# An antibody Fv against a DnaA N-terminal domain

The surface this antibody covers is mostly helical, with exposed aromatic and aliphatic side chains lying among glutamates. Beside the helices, a short loop leads into a strand and adds basic residues. The target is a DnaA N-terminal domain-containing protein from Bradyrhizobium erythrophlei.

Target sequence: MLPTKAQQQAIEAKLNFVLGADTYDRWFLGFACGGLTDDTVEVFVKDGDTAAVVGTEYSWHVAVIVENVLKKPVKRVNVLSKDTSQAR

Starting Fv: VH: EVQLLESGPELVRLGASVKVSCKASGYPFKKYFMYWVKQSHGKSLEWIGYIYTVIEYASYNQKFKGKATLTVDKSSSTAFMHLNSLTSEDSAVYYCARFKMVGGGLGVMEYWGQGTSVTVSS VL: DIVMTQAAPSVPVTPGESVSISCRSSKSVVDYSGLVNLYWFLQRPGQSPQLLIYRASIRYSGVPDRFSGSGSGTAFTLRISKVEAEDVGVYYCMQDLQLPITFGGGTKLDVK

Predicted structure:
Amino acid sequence: MLPTKAQQQAIEAKLNFVLGADTYDRWFLGFACGGLTDDTVEVFVKDGDTAAVVGTEYSWHVAVIVENVLKKPVKRVNVLSKDTSQAR
Amino acid sequence: EVQLLESGPELVRLGASVKVSCKASGYPFKKYFMYWVKQSHGKSLEWIGYIYTVIEYASYNQKFKGKATLTVDKSSSTAFMHLNSLTSEDSAVYYCARFKMVGGGLGVMEYWGQGTSVTVSS
Amino acid sequence: DIVMTQAAPSVPVTPGESVSISCRSSKSVVDYSGLVNLYWFLQRPGQSPQLLIYRASIRYSGVPDRFSGSGSGTAFTLRISKVEAEDVGVYYCMQDLQLPITFGGGTKLDVK
């Protein structure tokens, strides 16, 4: 299931509150929840370097906030890059 | 220095309740998750759940839903686990643990309480 | 739930020998980005568990280099070279890729 616009805004607000504005702006500016399927949420962030940091440092912070807002179990988070076309 | 100091041993009757405390010191308590783990005599470790202290939100292993309730008191930097309707299967050592929720080696920090023995008698 | 299996409940060892402890998971513990969510703990007699290895192969701070971890996907090994008497205890693997967090059944290292 996809979060509603209001749910996405609530997730963003809670993440900003929990992590603080500097951390949020560094890693989560422009992020989006893609969907919740089989208790797994997909989260899209701007690029691969951001996805690596979010996946290692913040994934369970995201998981708990999504579960709290959606009222649905979240047991796993997949963090994906919006920028999948650039090779380095 | 980081310390997690748990409350002392408990001998309790069947059907009663018990509340185990875990006093944290030496780190910013609100920034971390507090985990609770059960170890029955001579057995492996079972994860009970966590509480995310900043928003006081608890999440549980399905096995322990309805049995355990996790809370915190941020002003005293103390986490609590409440076990209800005790049976002999609840006799175990219960640990609190502070565990940074990162799998990637970026500042992984790990500390355990000394364990609280709970013995349920008839 | 991801089931963690340590097939050997105990392994006898003589000080100075090397030993390997195995752990298998019922599903891959590697996340989407390739990070391995596998941990090794030691519980010495009468003590709380202590972290030895995270991400399958990275030693936690202060852990001697005679401890090493390896493996990928669903099969993992903790190797202890030149075992010392203080290495006695029960070794547990653990995964945190997916809730609930789950532990292996433990492998007792019986020194001497």

All structures here are modeled, so every effect on binding is a prediction rather than a measurement. Binder residues carry H: for the heavy chain or L: for the light chain, and target residues have no prefix. Numbering is sequential along each chain. Each variant is built on and compared with the template, the best design so far.

## 1. H:F33M, H:Y35E, H:Y52H and L:L35R

In the starting design, H:F33 lies against W60, H61 and V64, and H:Y52 against V18, H61 and V64. H:Y35 touches W60, and L:L35 touches T56. With all four replaced, the prediction is that binding is sharply down.

The variant has no reliable pose and is set aside. Removing aromatic surface while introducing charges plausibly disrupts this largely hydrophobic patch, though no single substitution can be blamed.

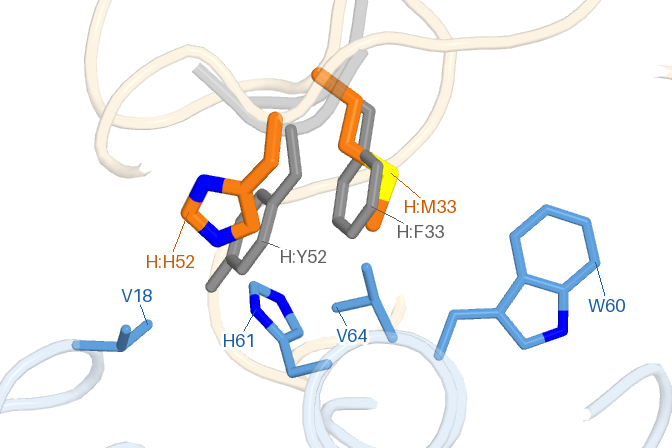
H:Y52H and H:F33M, laid onto the template's pose near V18, W60, H61 and V64, with old side chains gray, new ones orange and target residues blue. Here and below, any dashes link polar atoms that lie close in one sampled model; the text goes by what most predictions agree on, which may be fewer bonds.

## 2. H:V102S

H:V102, in CDR-H3, only grazes E57. Per the model, serine here probably boosts affinity greatly, and the variant becomes the template.

The serine also just brushes E57, but nearby H:K100 gains a hydrogen bond to the target's S59 and rests against W60. A small polar residue may suit the acidic surroundings better and let the loop settle differently.

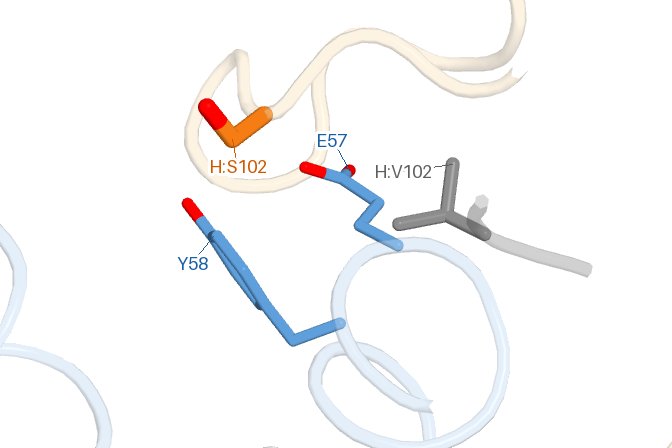
H:V102S near E57 and Y58, with the earlier binder laid onto the new pose.

## 3. H:M109E, L:Y32N, L:L35V and L:Q98E

H:M109 has no lasting target contact. In CDR-L1, L:Y32 covers N78 and L80, while L:L35 now meets A52. L:Q98, in CDR-L3, skims K75 and R76. In a word, the predicted result is better, and all four substitutions enter the template.

The smaller L:N32 and L:V35 keep their predecessors' partners, and H:E109 makes no stable contact. L:E98 forms a salt bridge with R76, and L:S33 reaches A52, while H:K100 loses its recent contacts. The gain can be assigned only to the group.

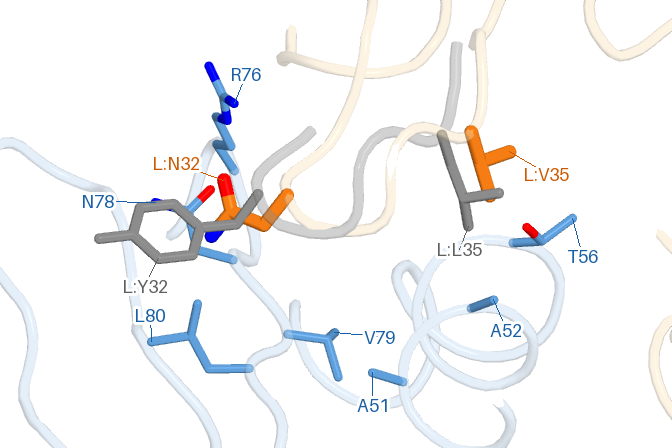
L:Y32N and L:L35V beside A51, A52, T56, R76, N78, V79 and L80.

## 4. L:L99V

L:L99, in CDR-L3, lies against K75, and their backbones share a hydrogen bond. With valine here, predicted affinity falls relative to the template, which is retained.

Both interactions with K75 survive, but H:G103 and H:L106 lose backbone hydrogen bonds to E57, and L:K27 approaches the like-charged K75. The shorter, beta-branched side chain may change how the Fv sits.

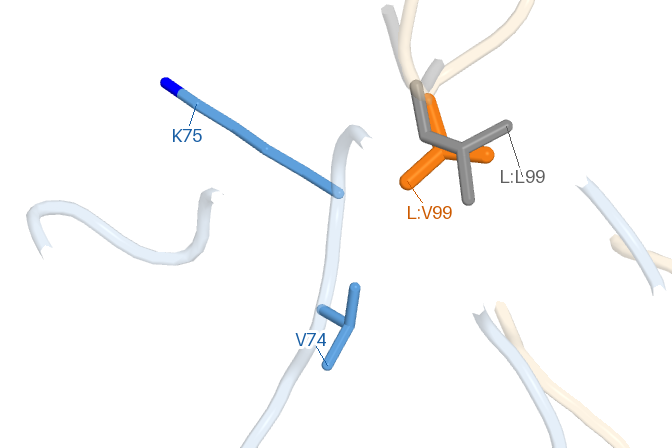
L:L99V beside V74 and K75.

## 5. H:Y50H, H:Y57G, L:L97Y and L:L99Y

In CDR-H2, H:Y50 touches W60, while H:Y57 spans V64, E67 and N68 and hydrogen-bonds to E67. L:L97 rests on R76 and L:L99 on K75. Together, these substitutions greatly reduce predicted affinity.

No dependable pose emerges, and the template stands. Glycine removes an entire contacting side chain, and the new tyrosines may crowd the basic loop, but these effects cannot be separated.

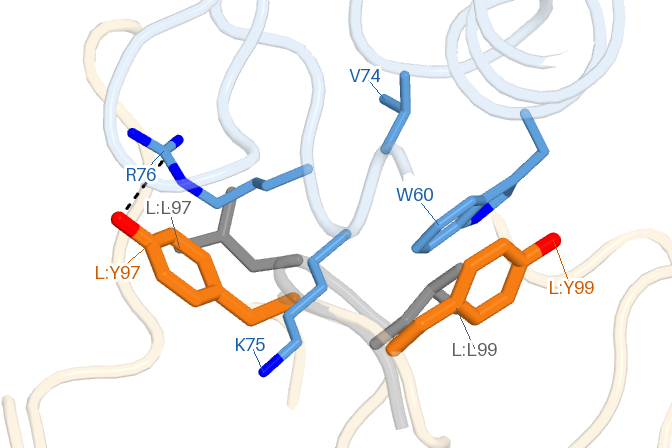
L:L99Y and L:L97Y near W60, V74, K75 and R76.

## 6. H:Y50E, H:S59A, H:S102M and H:G104D

H:Y50 contacts W60. The other residues make glancing contacts: H:S59 with E67, H:S102 with E57, and H:G104 with W27, V53 and E57. The computed verdict is that binding is far down, so none is kept.

The model cannot place this variant with confidence. Possible causes include an aspartate repelled by E57 and a glutamate replacing the ring against W60.

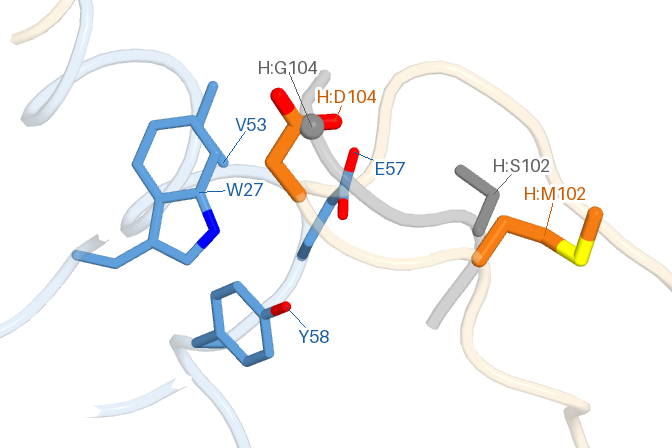
H:G104D and H:S102M, laid onto the template's pose near W27, V53, E57 and Y58.

## 7. L:V35H

L:V35 sits against A52. According to the model, histidine here probably leaves affinity about the same, and the template keeps valine.

Histidine reaches T56 as well as A52, while H:G103 and H:L106 lose their backbone bonds to E57. These changes may offset each other, or the position may simply be tolerant.

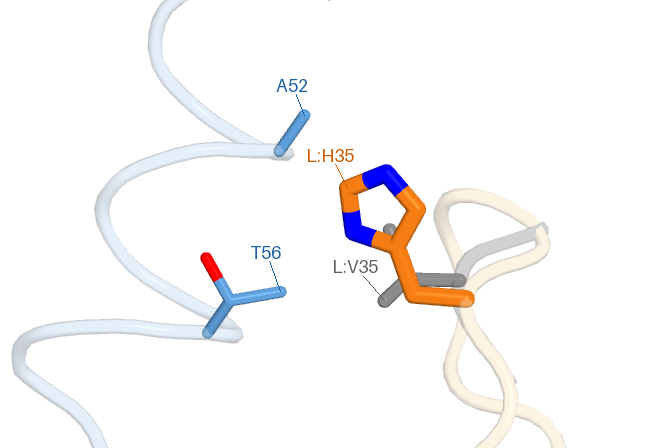
L:V35H beside A52 and T56.

## 8. H:F33W

H:F33, in CDR-H1, nestles against W60, H61 and V64. The one-word prediction for tryptophan is worse, so phenylalanine stays.

The larger ring keeps the same partners, but contacts shift around it. H:V54 gains F17 and L:S33 bonds to the backbone of A51, while H:G103 and H:L106 release E57 and L:V35 leaves A52. The extra bulk seems to be accommodated at the expense of fit elsewhere.

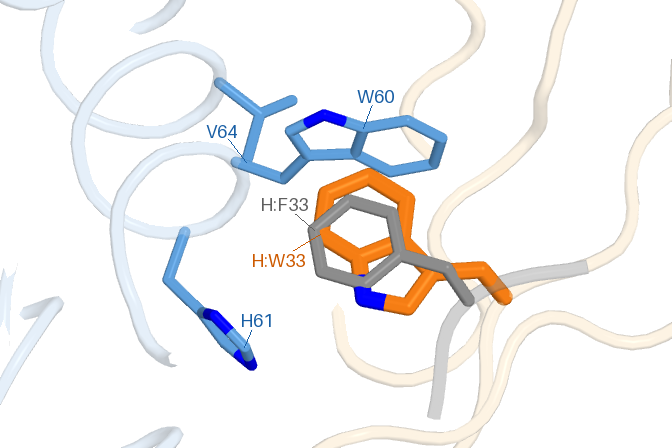
H:F33W against W60, H61 and V64.

## 9. H:F33L, H:G105A, L:L97Y and L:E98D

H:F33 meets W60, H61 and V64, and the backbone of H:G105 hydrogen-bonds to E57. L:L97 and L:E98 both contact R76, the latter through a salt bridge. For this variant, predicted affinity falls steeply, and the template is unchanged.

H:L33 retains only W60, and H:A105 loses the bond to E57. L:Y97 still touches R76, and L:D98 preserves the salt bridge. Poorer coverage of the helix is a plausible cause, although the other substitutions may contribute.

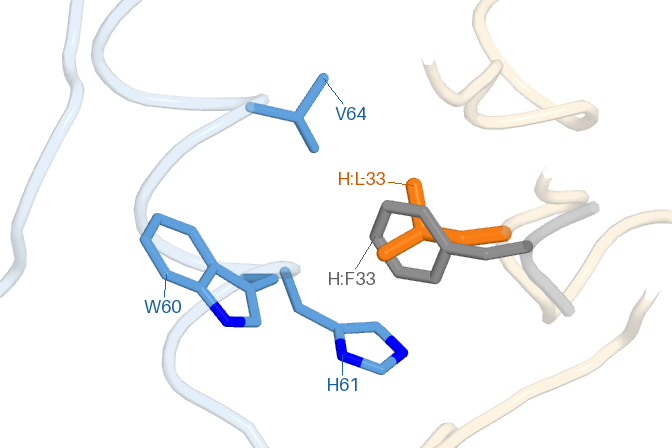
H:F33L near W60, H61 and V64.

## 10. L:E98Q

L:E98 lies along R76 and pairs with its charge. Restoring the original glutamine is roughly neutral for predicted affinity, and glutamate remains in the template.

Glutamine still touches R76, but the salt bridge disappears, as does the bond from H:G103 to E57. Exposed ion pairs often add little because water competes for both partners. This one is unlikely to explain the gain in variant 3 by itself.

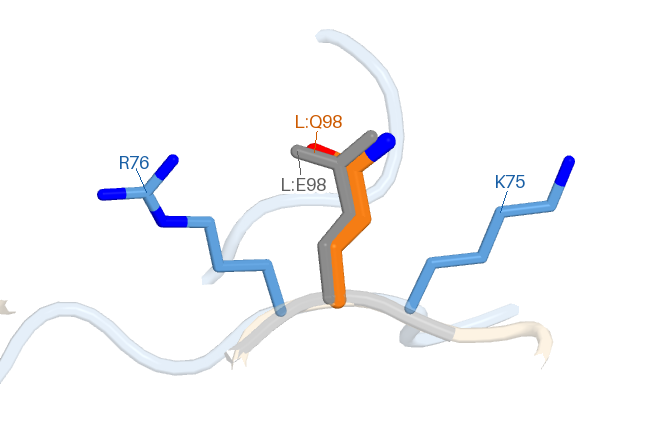
L:E98Q beside K75 and R76.

## 11. H:F33L, H:I55L, H:G103N and H:G104M

H:F33 covers W60, H61 and V64, and H:I55 brushes V18 and I65. H:G103 bonds to E57 through its backbone, while H:G104 skirts W27, V53 and E57. The model's call is that binding is steeply down, and the variant is dropped.

H:L55 gains firmer contact with V18, but H:L33 misses V64. H:N103 has no stable partner, and H:M104 only grazes W27. The missing ring and the loss of glycine's flexibility could both matter.

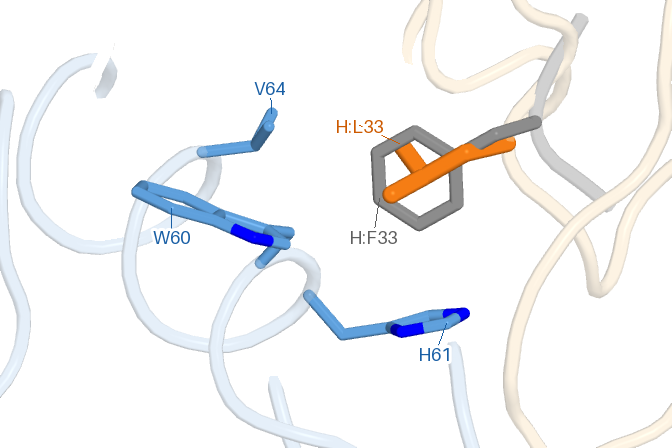
H:F33L alongside W60, H61 and V64.

## 12. H:G107K

H:G107, in CDR-H3, has only a slight contact with E57. The model suggests that lysine probably boosts affinity, and this variant becomes the template.

The lysine makes no persistent target contact. L:L99 gains W60 as H:F99 loses it, H:G105 and H:L106 give up their bonds to E57, and L:K27 nears the like-charged R76. These contacts do not explain the gain, though long-range attraction to E57 or a change in loop shape might.

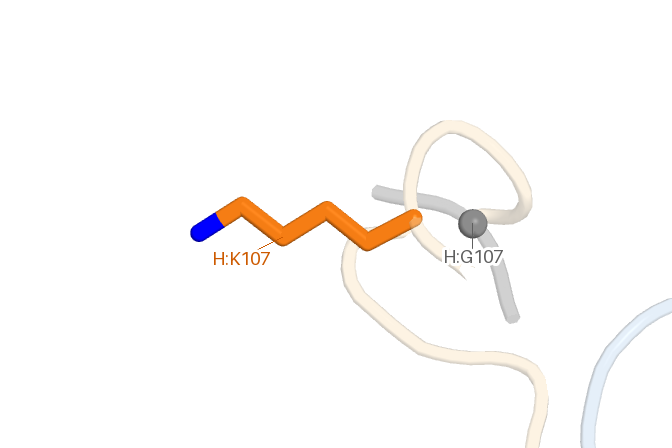
H:G107K, with no target residue close enough to be drawn.

## 13. L:L97Y

L:L97 rests against R76. Summed up in a word, the prediction for tyrosine is worse, and leucine is retained.

Tyrosine keeps that contact and adds a hydrogen bond to R76, while H:Y35 and H:F99 gain W60. The L:E98 salt bridge breaks, but variant 10 suggests that this costs little. The ring may fit awkwardly, though the contacts offer no clear explanation.

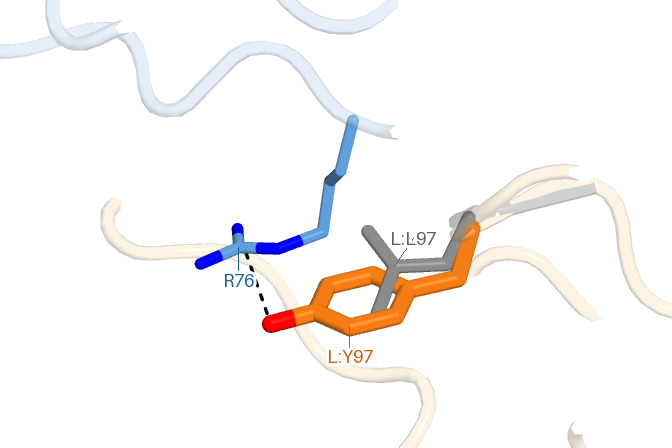
L:L97Y beside R76.

## 14. H:Y57H, H:S59V, H:G103D and L:N32W

H:Y57 lies across V64, E67 and N68, bonding to E67, and H:S59 skims V64 and E67. H:G103 bonds to E57, and L:N32 touches N78 and L80. Predicted affinity for this variant falls below that of the template, which stands.

H:H57 adds a hydrogen bond to N68, and H:V59 and L:W32 keep the old partners. H:D103 loses E57, and H:M101 leaves T56. Repulsion between the aspartate and E57 is a reasonable suspect, but it is not tested alone.

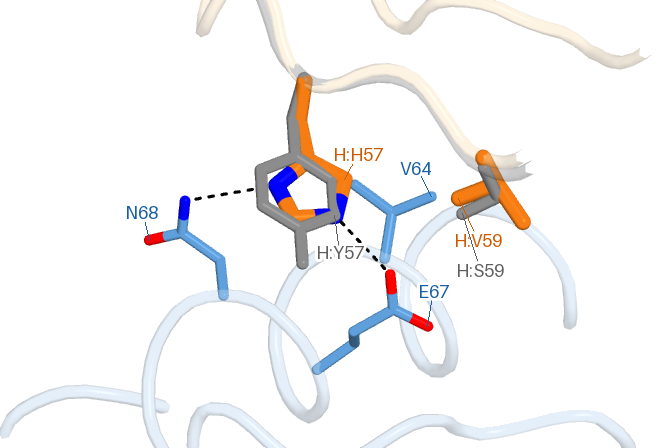
H:Y57H and H:S59V near V64, E67 and N68.

## 15. L:L99P

L:L99 now touches W60 as well as K75, with which it shares a backbone hydrogen bond. The proline substitution sharply reduces predicted affinity and is not adopted.

Proline touches both residues, but it has no amide hydrogen to donate, and the backbone bond vanishes. H:M101 and H:G103 also lose their hold on the target. Since valine keeps the bond and suffers less, both the backbone and leucine's shape appear to count.

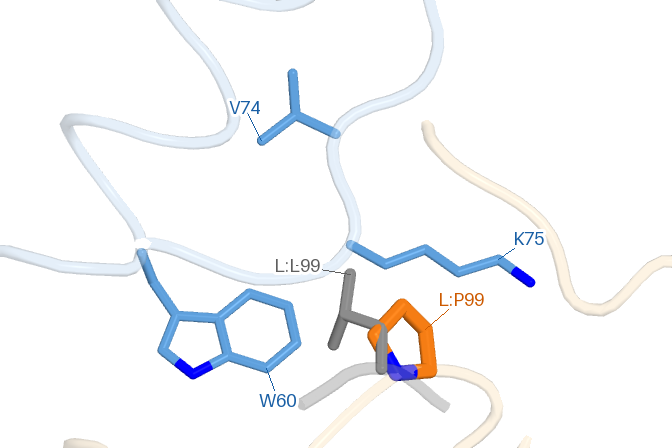
L:L99P near W60, V74 and K75.

## 16. H:Y52H

H:Y52, in CDR-H2, fits against V18, H61 and V64. For histidine, the prediction is that binding is down, so tyrosine stays.

Histidine keeps these partners and adds a hydrogen bond to H61. However, H:Y50 loses V64, and H:G103 and H:G104 lose their bonds to E57. A smaller, more polar ring probably suits the valine-lined site less well.

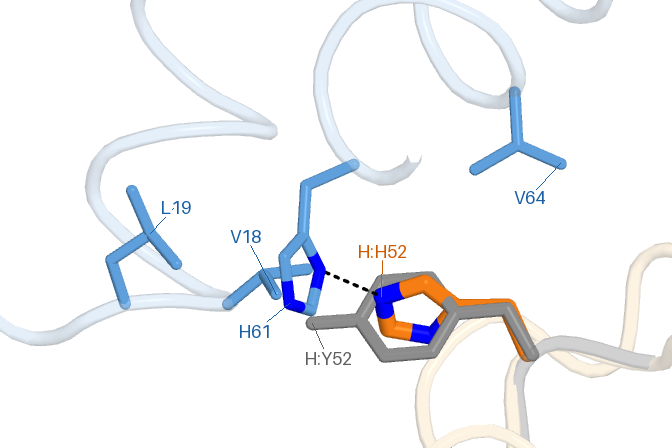
H:Y52H beside V18, L19, H61 and V64.

## What the target asks of a binder

The best design is variant 12, which carries H:V102S, H:G107K, H:M109E, L:Y32N, L:L35V and L:Q98E. It is predicted to bind far better than the starting Fv, with a confidently modeled interface.

Final Fv: VH: EVQLLESGPELVRLGASVKVSCKASGYPFKKYFMYWVKQSHGKSLEWIGYIYTVIEYASYNQKFKGKATLTVDKSSSTAFMHLNSLTSEDSAVYYCARFKMSGGGLKVEEYWGQGTSVTVSS VL: DIVMTQAAPSVPVTPGESVSISCRSSKSVVDNSGVVNLYWFLQRPGQSPQLLIYRASIRYSGVPDRFSGSGSGTAFTLRISKVEAEDVGVYYCMQDLELPITFGGGTKLDVK

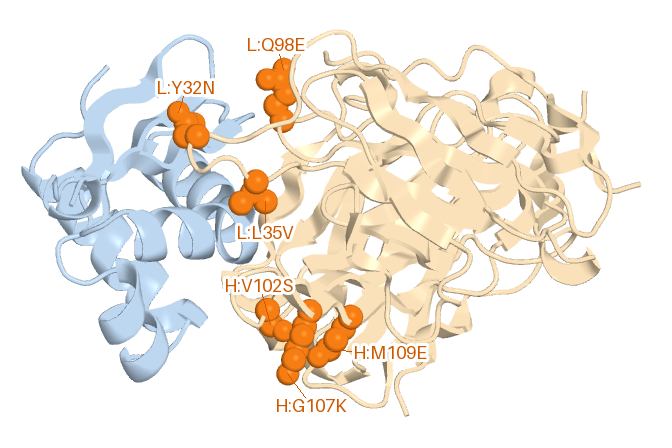
The final complex, with the target pale blue, the binder pale orange and side chains that differ from the start as orange spheres.

The predictions favor aromatic rings over V18, W60, H61 and V64: phenylalanine at H:33 and tyrosine at H:52, supported by H:Y50 and by H:Y57, which also bonds to E67. Near E57, they favor serine at H:102 and lysine at H:107, although neither makes a firm contact. H:M101 rests on T56 and E57, and the glycines at H:103 and H:104 offer E57 their backbones.

Along K75 and R76, the preferred residues are leucines at L:97 and L:99, with the L:99 backbone free to hydrogen-bond. L:N32 and L:S33 extend the interface to N78, L80 and A52. L:35 accepts valine or histidine, and L:98 glutamate or glutamine.

The predictions argue against resizing the central rings, placing proline at L:99, or trading a well-fitting side chain for an extra hydrogen bond. They also disfavor replacing the glycines at H:103 to H:105, especially with acids near E57, though that evidence comes only from combined substitutions.